The target was human ankyrin repeat domain-containing protein 49.

Target sequence: MEKEKGNDDGIPDQENSLDFSEHFNQLELLETHGHLIPTGTQSLWVGNSDEDEEQDDKNEEWYRLQEKKMEKDPSRLLLWAAEKNRLTTVRRLLSEKATHVNTRDEDEYTPLHRAAYSGHLDIVQELIAQGADVHAVTVDGWTPLHSACKWNNTRVASFLLQHDADINAQTKGLLTPLHLAAGNRDSKDTLELLLMNRYVKPGLKNNLEETAFDIARRTSIYHYLFEIVEGCTNSSPQS

Starting minibinder: MSKEELRKLLLSIRMSYFRKMARVAKLISEGKGGEEAVKELKELKEENKKVEDRVVEKIEELEQ

Here is the predicted structure of the unmutated complex.
């Protein structure tokens, strides 16, 4: 039934928790809690790594052939390379200025959208470093954050949030990233990421007048996470 | 601490409290832990808010 595995690491008891209740001191914070400060540009969400490392080797010749076939259409190649985790090709195309980092396909997906729904954090990092528009929307109003959250690409979602993604952005169907995470049965990590964010608005409703909690109650065993945030469980009166 | 370091500390503190609160909330949803689990969740929410508010105050002092 349950079990309590892998989710429970590093749990201080409440007596051993951080205690700022009586004293606050900047030096004391550094001395007692400085180890909690993440370093570098990595995602603040430290969950399991999700590399897609192993299959590429057996298909490398196929990927090189595809890249050669698309070389005369660098915008198409950039979109494809971002989706297929071809970091060297992404870097080459952008350094040569062969195409624009925000090029769009027919549905107005950018390379950042493609990397986000495919879960390729290294590509996401490179695209943002090269000026990718974190706020770009598809024809249906999806931001890259929506795409990452729909597919439970939590490290990508965390990185996008660190770079000014709007945690409460709504698609044309008024879906927030939290709605999309709530609809994915496997999205514990993405739900945790979103719900721990100070600025999430969990009460926003989609076109069906449903909050993300309404969706999670019927689709996810992780609906209990919504109890942590005040106001998350205040469903419509008729839900 | 710089403003940026305080912001990272704020997120780390929130993550630490969130993980403990999530474990307690799961017990409550499974009908376990009784009134003590409900009380613990409420106390964790209150403690987390107090700690975060103090860090935010410090960040705001540095912005002045």

All structures and outcomes were computed rather than measured, with each change judged by how its predicted interface scored.

The first mutant, M15→R + A25→V + S29→N, came out behind the starting design in the prediction. All three positions lay on the binder's first helix, where M15 had rested against target M196, S29 had met target Y224, and A25 had only grazed target Y224 and I228. The mutant could not be placed on the target with confidence, so its contacts offered no explanation. The starting design was retained.

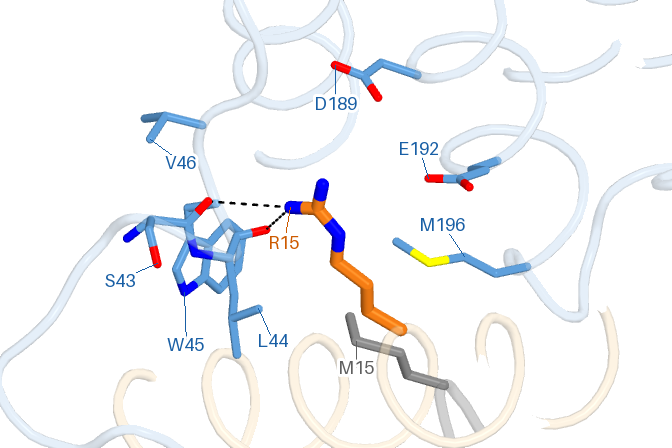
M15→R near target W45, V46, E192 and M196, with the old side chain in gray, the new one in orange and target residues in blue. These views use one predicted model apiece and draw its polar contacts as dashes; the description keeps to bonds found in a majority of the models.

K8→I + M15→R was predicted to be about neutral and was not kept. On the first helix, K8 had touched target I37, whereas the branched, nonpolar I8 also reached target T39 and L44. R15 left target M196 for V46 and formed salt bridges with target E4 and E15. The binder shifted, gaining hydrogen bonds elsewhere but losing contacts with target L30 and Y224, so gains and losses may have cancelled.

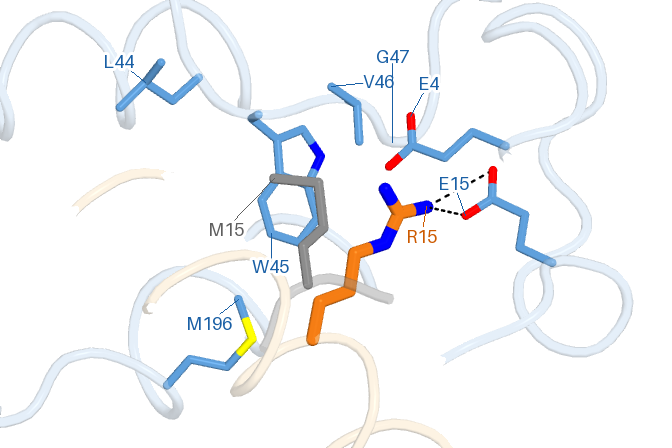
M15→R with target E4, E15, V46 and M196.

L11→F + R14→Q + A25→V came out far ahead of the start in the prediction and became the best design so far. L11 had made no consistent contact, but F11 reached from the first helix to target L44, W45, L193 and M196, a hydrophobic cluster well suited to an aromatic ring. V25 settled against target Y224 and I228, which alanine had only brushed. Q14 gave up arginine's hydrogen bond to the target M196 backbone and most of its packing against M196 and R198. In the shifted pose, binder R19 bonded to the target V46 backbone and binder V56 met target R198. Better nonpolar packing plausibly drove the gain, although no edit was tested alone.

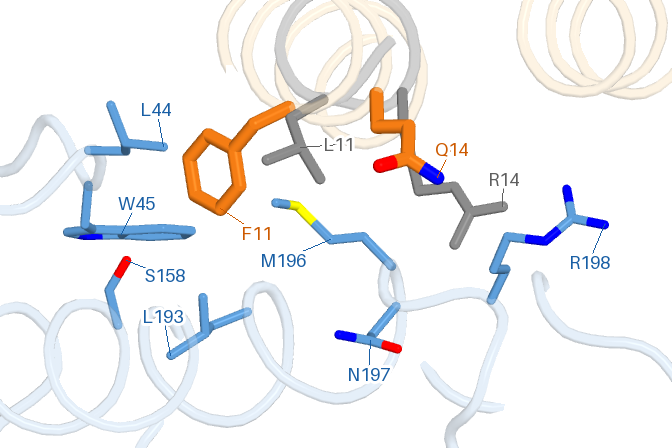
L11→F and R14→Q with target L44, W45, L193, M196 and R198.

By the score, F11→V + Q14→V + K26→Y was far inferior to the best design so far and was discarded. Binder F11 had occupied the hydrophobic cluster, Q14 had skimmed target M196 and R198, and K26 had lain against target Y224. No reliable pose emerged for the mutant. Valine may have been too short to replace the ring at position 11, but the other edits could also have contributed.

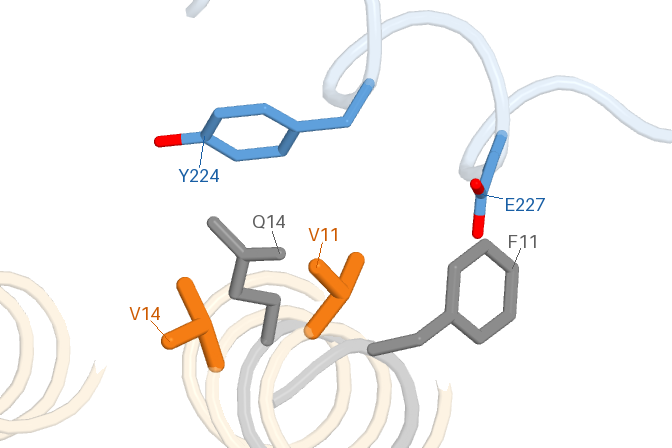
F11→V and Q14→V with target Y224 and E227, the old binder overlaid on the new pose.

K8→S + I13→Y + A22→F, all on the first helix, was predicted to be very harmful and was dropped. K8 had leaned on target I37 and L44. I13 had lightly touched target L29, and A22 had sat just within reach of target E192, Y224, L225 and I228. The mutant's placement was uncertain, leaving only conjecture: serine may have lost useful packing, or the new rings may have crowded the interface.

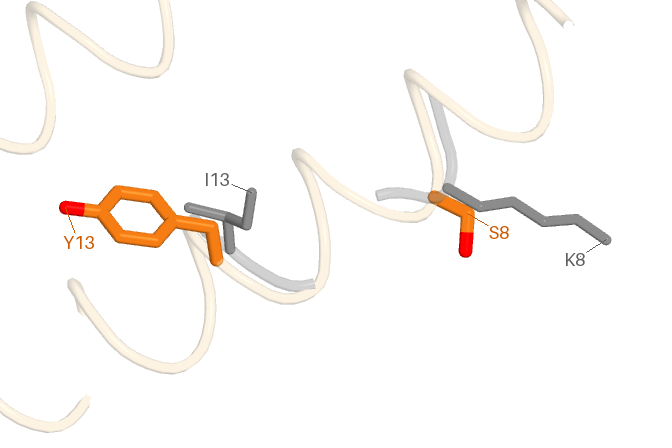
K8→S and I13→Y, with the old binder overlaid on the new pose and no target residue near enough to draw.

On the second helix, K45→N + E52→D fell far behind in the prediction and was not carried forward. K45 had lain along target I228, while E52 had both packed against target R198 and formed a salt bridge with it. The new contacts could not be assigned reliably. Both edits shortened a side chain, and aspartate preserved the negative charge, which suggested that reach mattered at one or both positions.

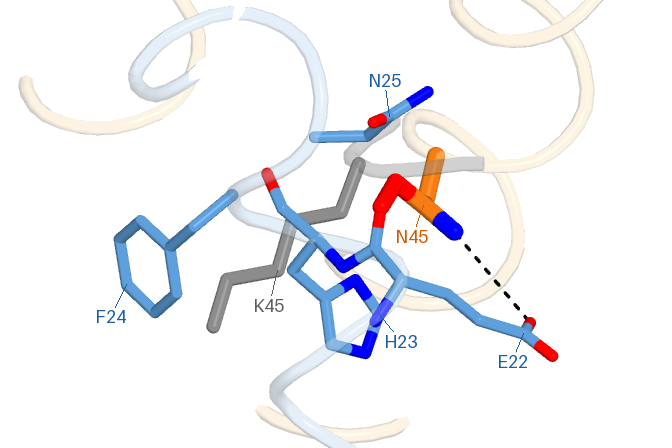
K45→N with target E22, H23, F24 and N25, the old binder superimposed on the new pose.

The mutant K8→A + S12→E + R54→K was inferior by the score and was set aside. A8 touched target P38 in place of I37 and L44. E12 packed against target H33 and L36, where serine had only grazed L36, and K54 on the second helix found target F24, where arginine had lacked a steady partner. The binder moved, and its R19 lost the hydrogen bond to the target V46 backbone. The added contacts may not have made up for the packing lost at position 8.

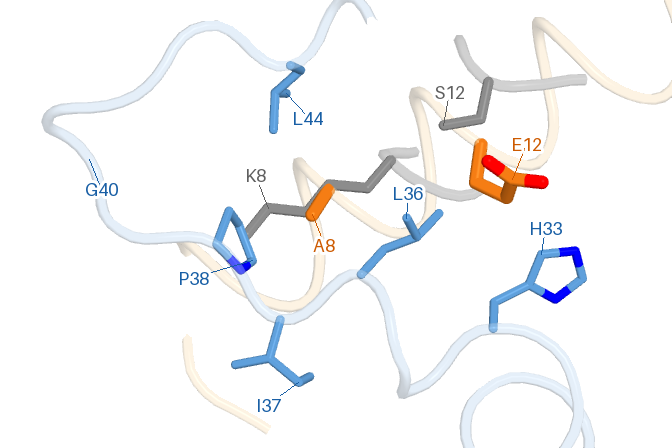
K8→A and S12→E with target H33, L36, I37, P38 and L44.

K8→I + M15→R, tried again on the design carrying F11, Q14 and V25, came out slightly ahead in the prediction and became the best design so far. I8 kept lysine's contacts with target I37 and L44 and added T39. R15 lay against target W45 and M196 as methionine had, presumably using the nonpolar stretch of its long side chain. The pose shifted, and binder R19 lost its bond to target V46. The same pair had been neutral on the starting design, so its small benefit seemed to depend on the surrounding residues.

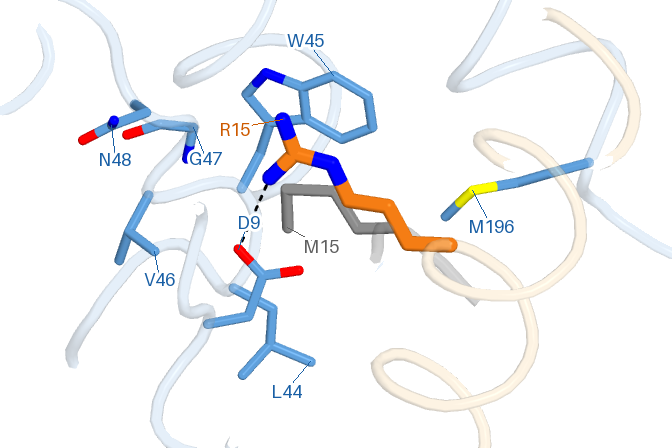
M15→R with target L44, W45, V46 and M196.

S16→V + V25→F was predicted to do substantial harm and was rejected. On the first helix, V16 reached target F20, whereas serine had made no lasting contact. F25 retained valine's partners, target Y224 and I228, and added E227. Further contacts appeared as the binder shifted, so the contacts alone did not explain the loss. One possibility was that a ring at position 25 was too bulky to preserve the earlier fit.

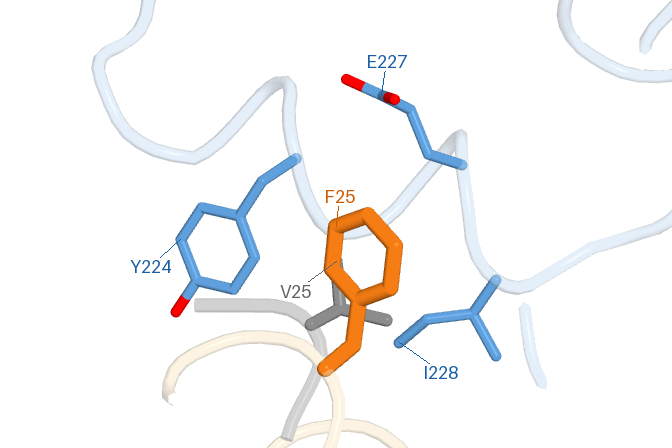
V25→F beside target Y224, E227 and I228.

The single edit S12→F was slightly superior by the score and was carried into the best design so far. S12, on the first helix, had lacked a regular partner, and F12 only brushed target L44. The gain belonged to this edit, but such a light contact hardly accounted for it. The ring may have extended the nonpolar surface beside binder F11, or acted through the accompanying shift in pose.

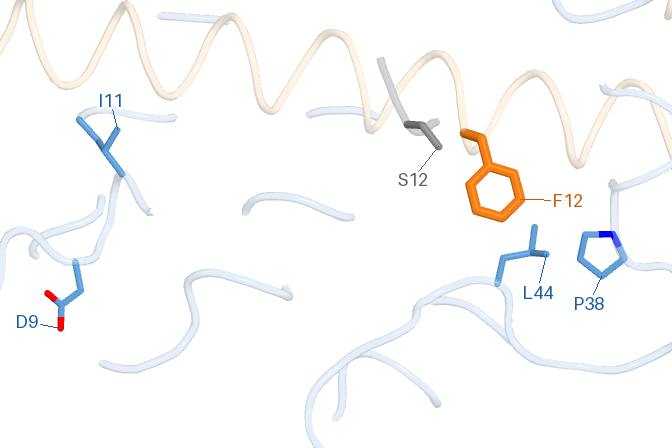
S12→F with target D9, I11, P38 and L44.

With F11→I + Y17→F + M21→Y, the prediction put the mutant far behind, and none of these first-helix edits was kept. F11 had nestled against target L44, W45 and M196, M21 had covered target I228, and Y17 had made no steady contact. No trustworthy arrangement was found afterwards. As with valine earlier, a smaller branched residue at position 11 accompanied a large loss, consistent with a need for the ring, though tyrosine at position 21 might also have fitted poorly.

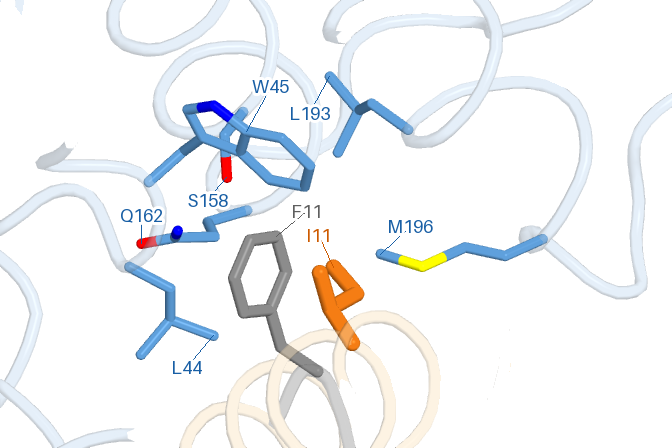
F11→I with target L44, W45, L193 and M196.

I8→E + S29→N + R54→K was predicted to be harmful, leaving the best design so far unchanged. E8 held on to target T39 and L44 and bonded to the G40 backbone, but lost I37. N29 exchanged a faint contact with target Y224 for a hydrogen bond to E227, and the previously unengaged position 54 met target L27. As the pose moved, binder V25 left target I228 and binder K45 lost its bond to the target E227 backbone. The new polar contacts may have been poor compensation for lost hydrophobic packing.

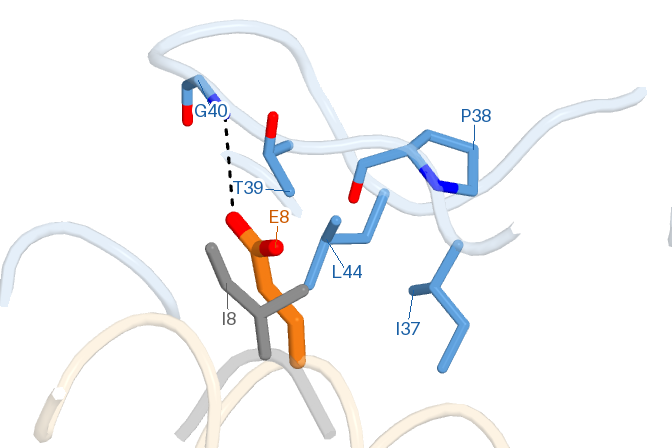
I8→E with target I37, P38, T39, G40 and L44.

L44→M, on the binder's second helix, was probably inferior by the score and was not adopted. Both leucine and the more flexible methionine rested on target F20. The binder shifted, picking up contacts with target L30, P38 and G40 while its V56 parted from target R198. These exchanges gave no clear reason for the likely decline.

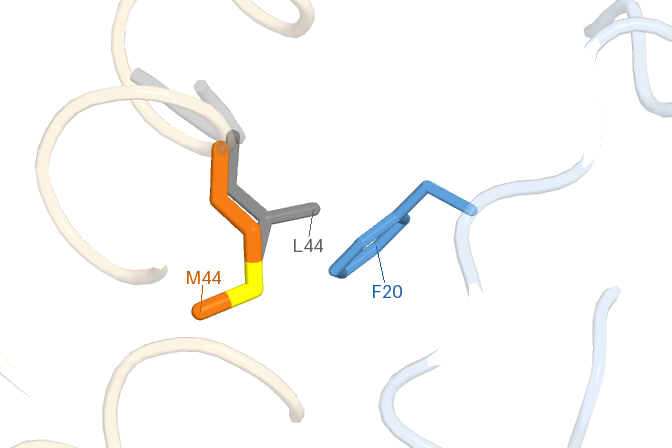
Binder L44→M beside target F20.

Y17→I + V51→N came out far behind in the prediction and was discarded. Neither position had held a steady target contact, and I17 still made none, while N51 on the second helix formed a hydrogen bond with target Q26. The pose changed and binder R15 lost target W45, although binder K49 also moved away from the like charge of target R198. The local contacts did not explain so large a loss; the edits may have altered how the binder's helices supported each other.

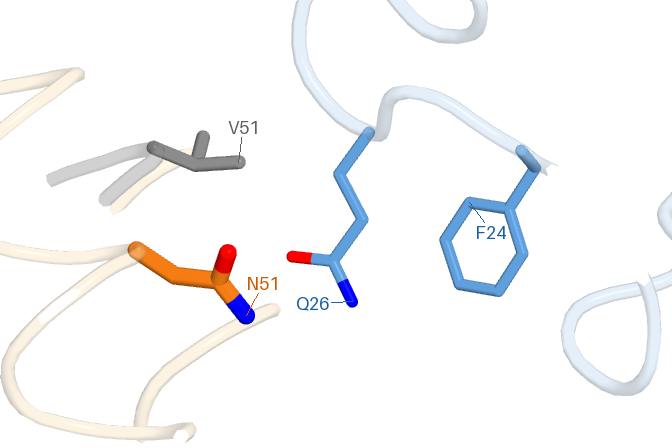
V51→N with target F24 and Q26.

The best design overall carried K8→I + L11→F + S12→F + R14→Q + M15→R + A25→V. It was far superior to the start by the score, and its interface was predicted with confidence.

Final sequence: MSKEELRILLFFIQRSYFRKMARVVKLISEGKGGEEAVKELKELKEENKKVEDRVVEKIEELEQ

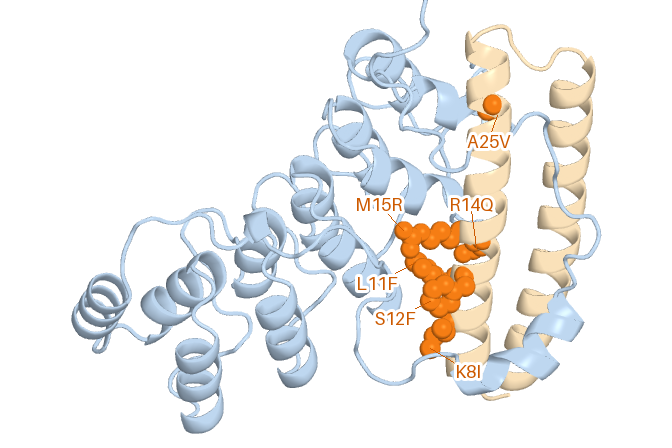
The whole final complex, with the target in pale blue, the binder in pale orange and side chains that differ from the start as orange spheres.

Against this target, the predictions favored a first helix offering well-sized nonpolar side chains to two patches. At one, an aromatic F11 met target L44, W45 and M196, flanked by a branched I8 on target I37, T39 and L44 and a long R15 on target W45 and M196. F12 gave a small benefit at the edge. At the other, binder F18, M21 and a compact V25 gathered around target I228, with V25 and K26 against target Y224. Long charged residues completed the interface: binder R19 paired with target E192, binder E52 and D53 paired with target R198, and binder K45 bonded to the backbone of target E227 and I228. F18, R19 and D53 were never edited, so their roles rested on the modelled structure alone.

The predictions disfavored mutants that shrank binder F11, shortened K45 and E52, put a small or acidic residue at position 8, placed rings at positions 21, 22 or 25, or replaced Y17 and V51 together. Each warning came from combined edits, so individual blame remained uncertain. Extra contacts alone were a poor guide, and the favored designs kept both hydrophobic patches covered while holding an acidic side chain within reach of target R198.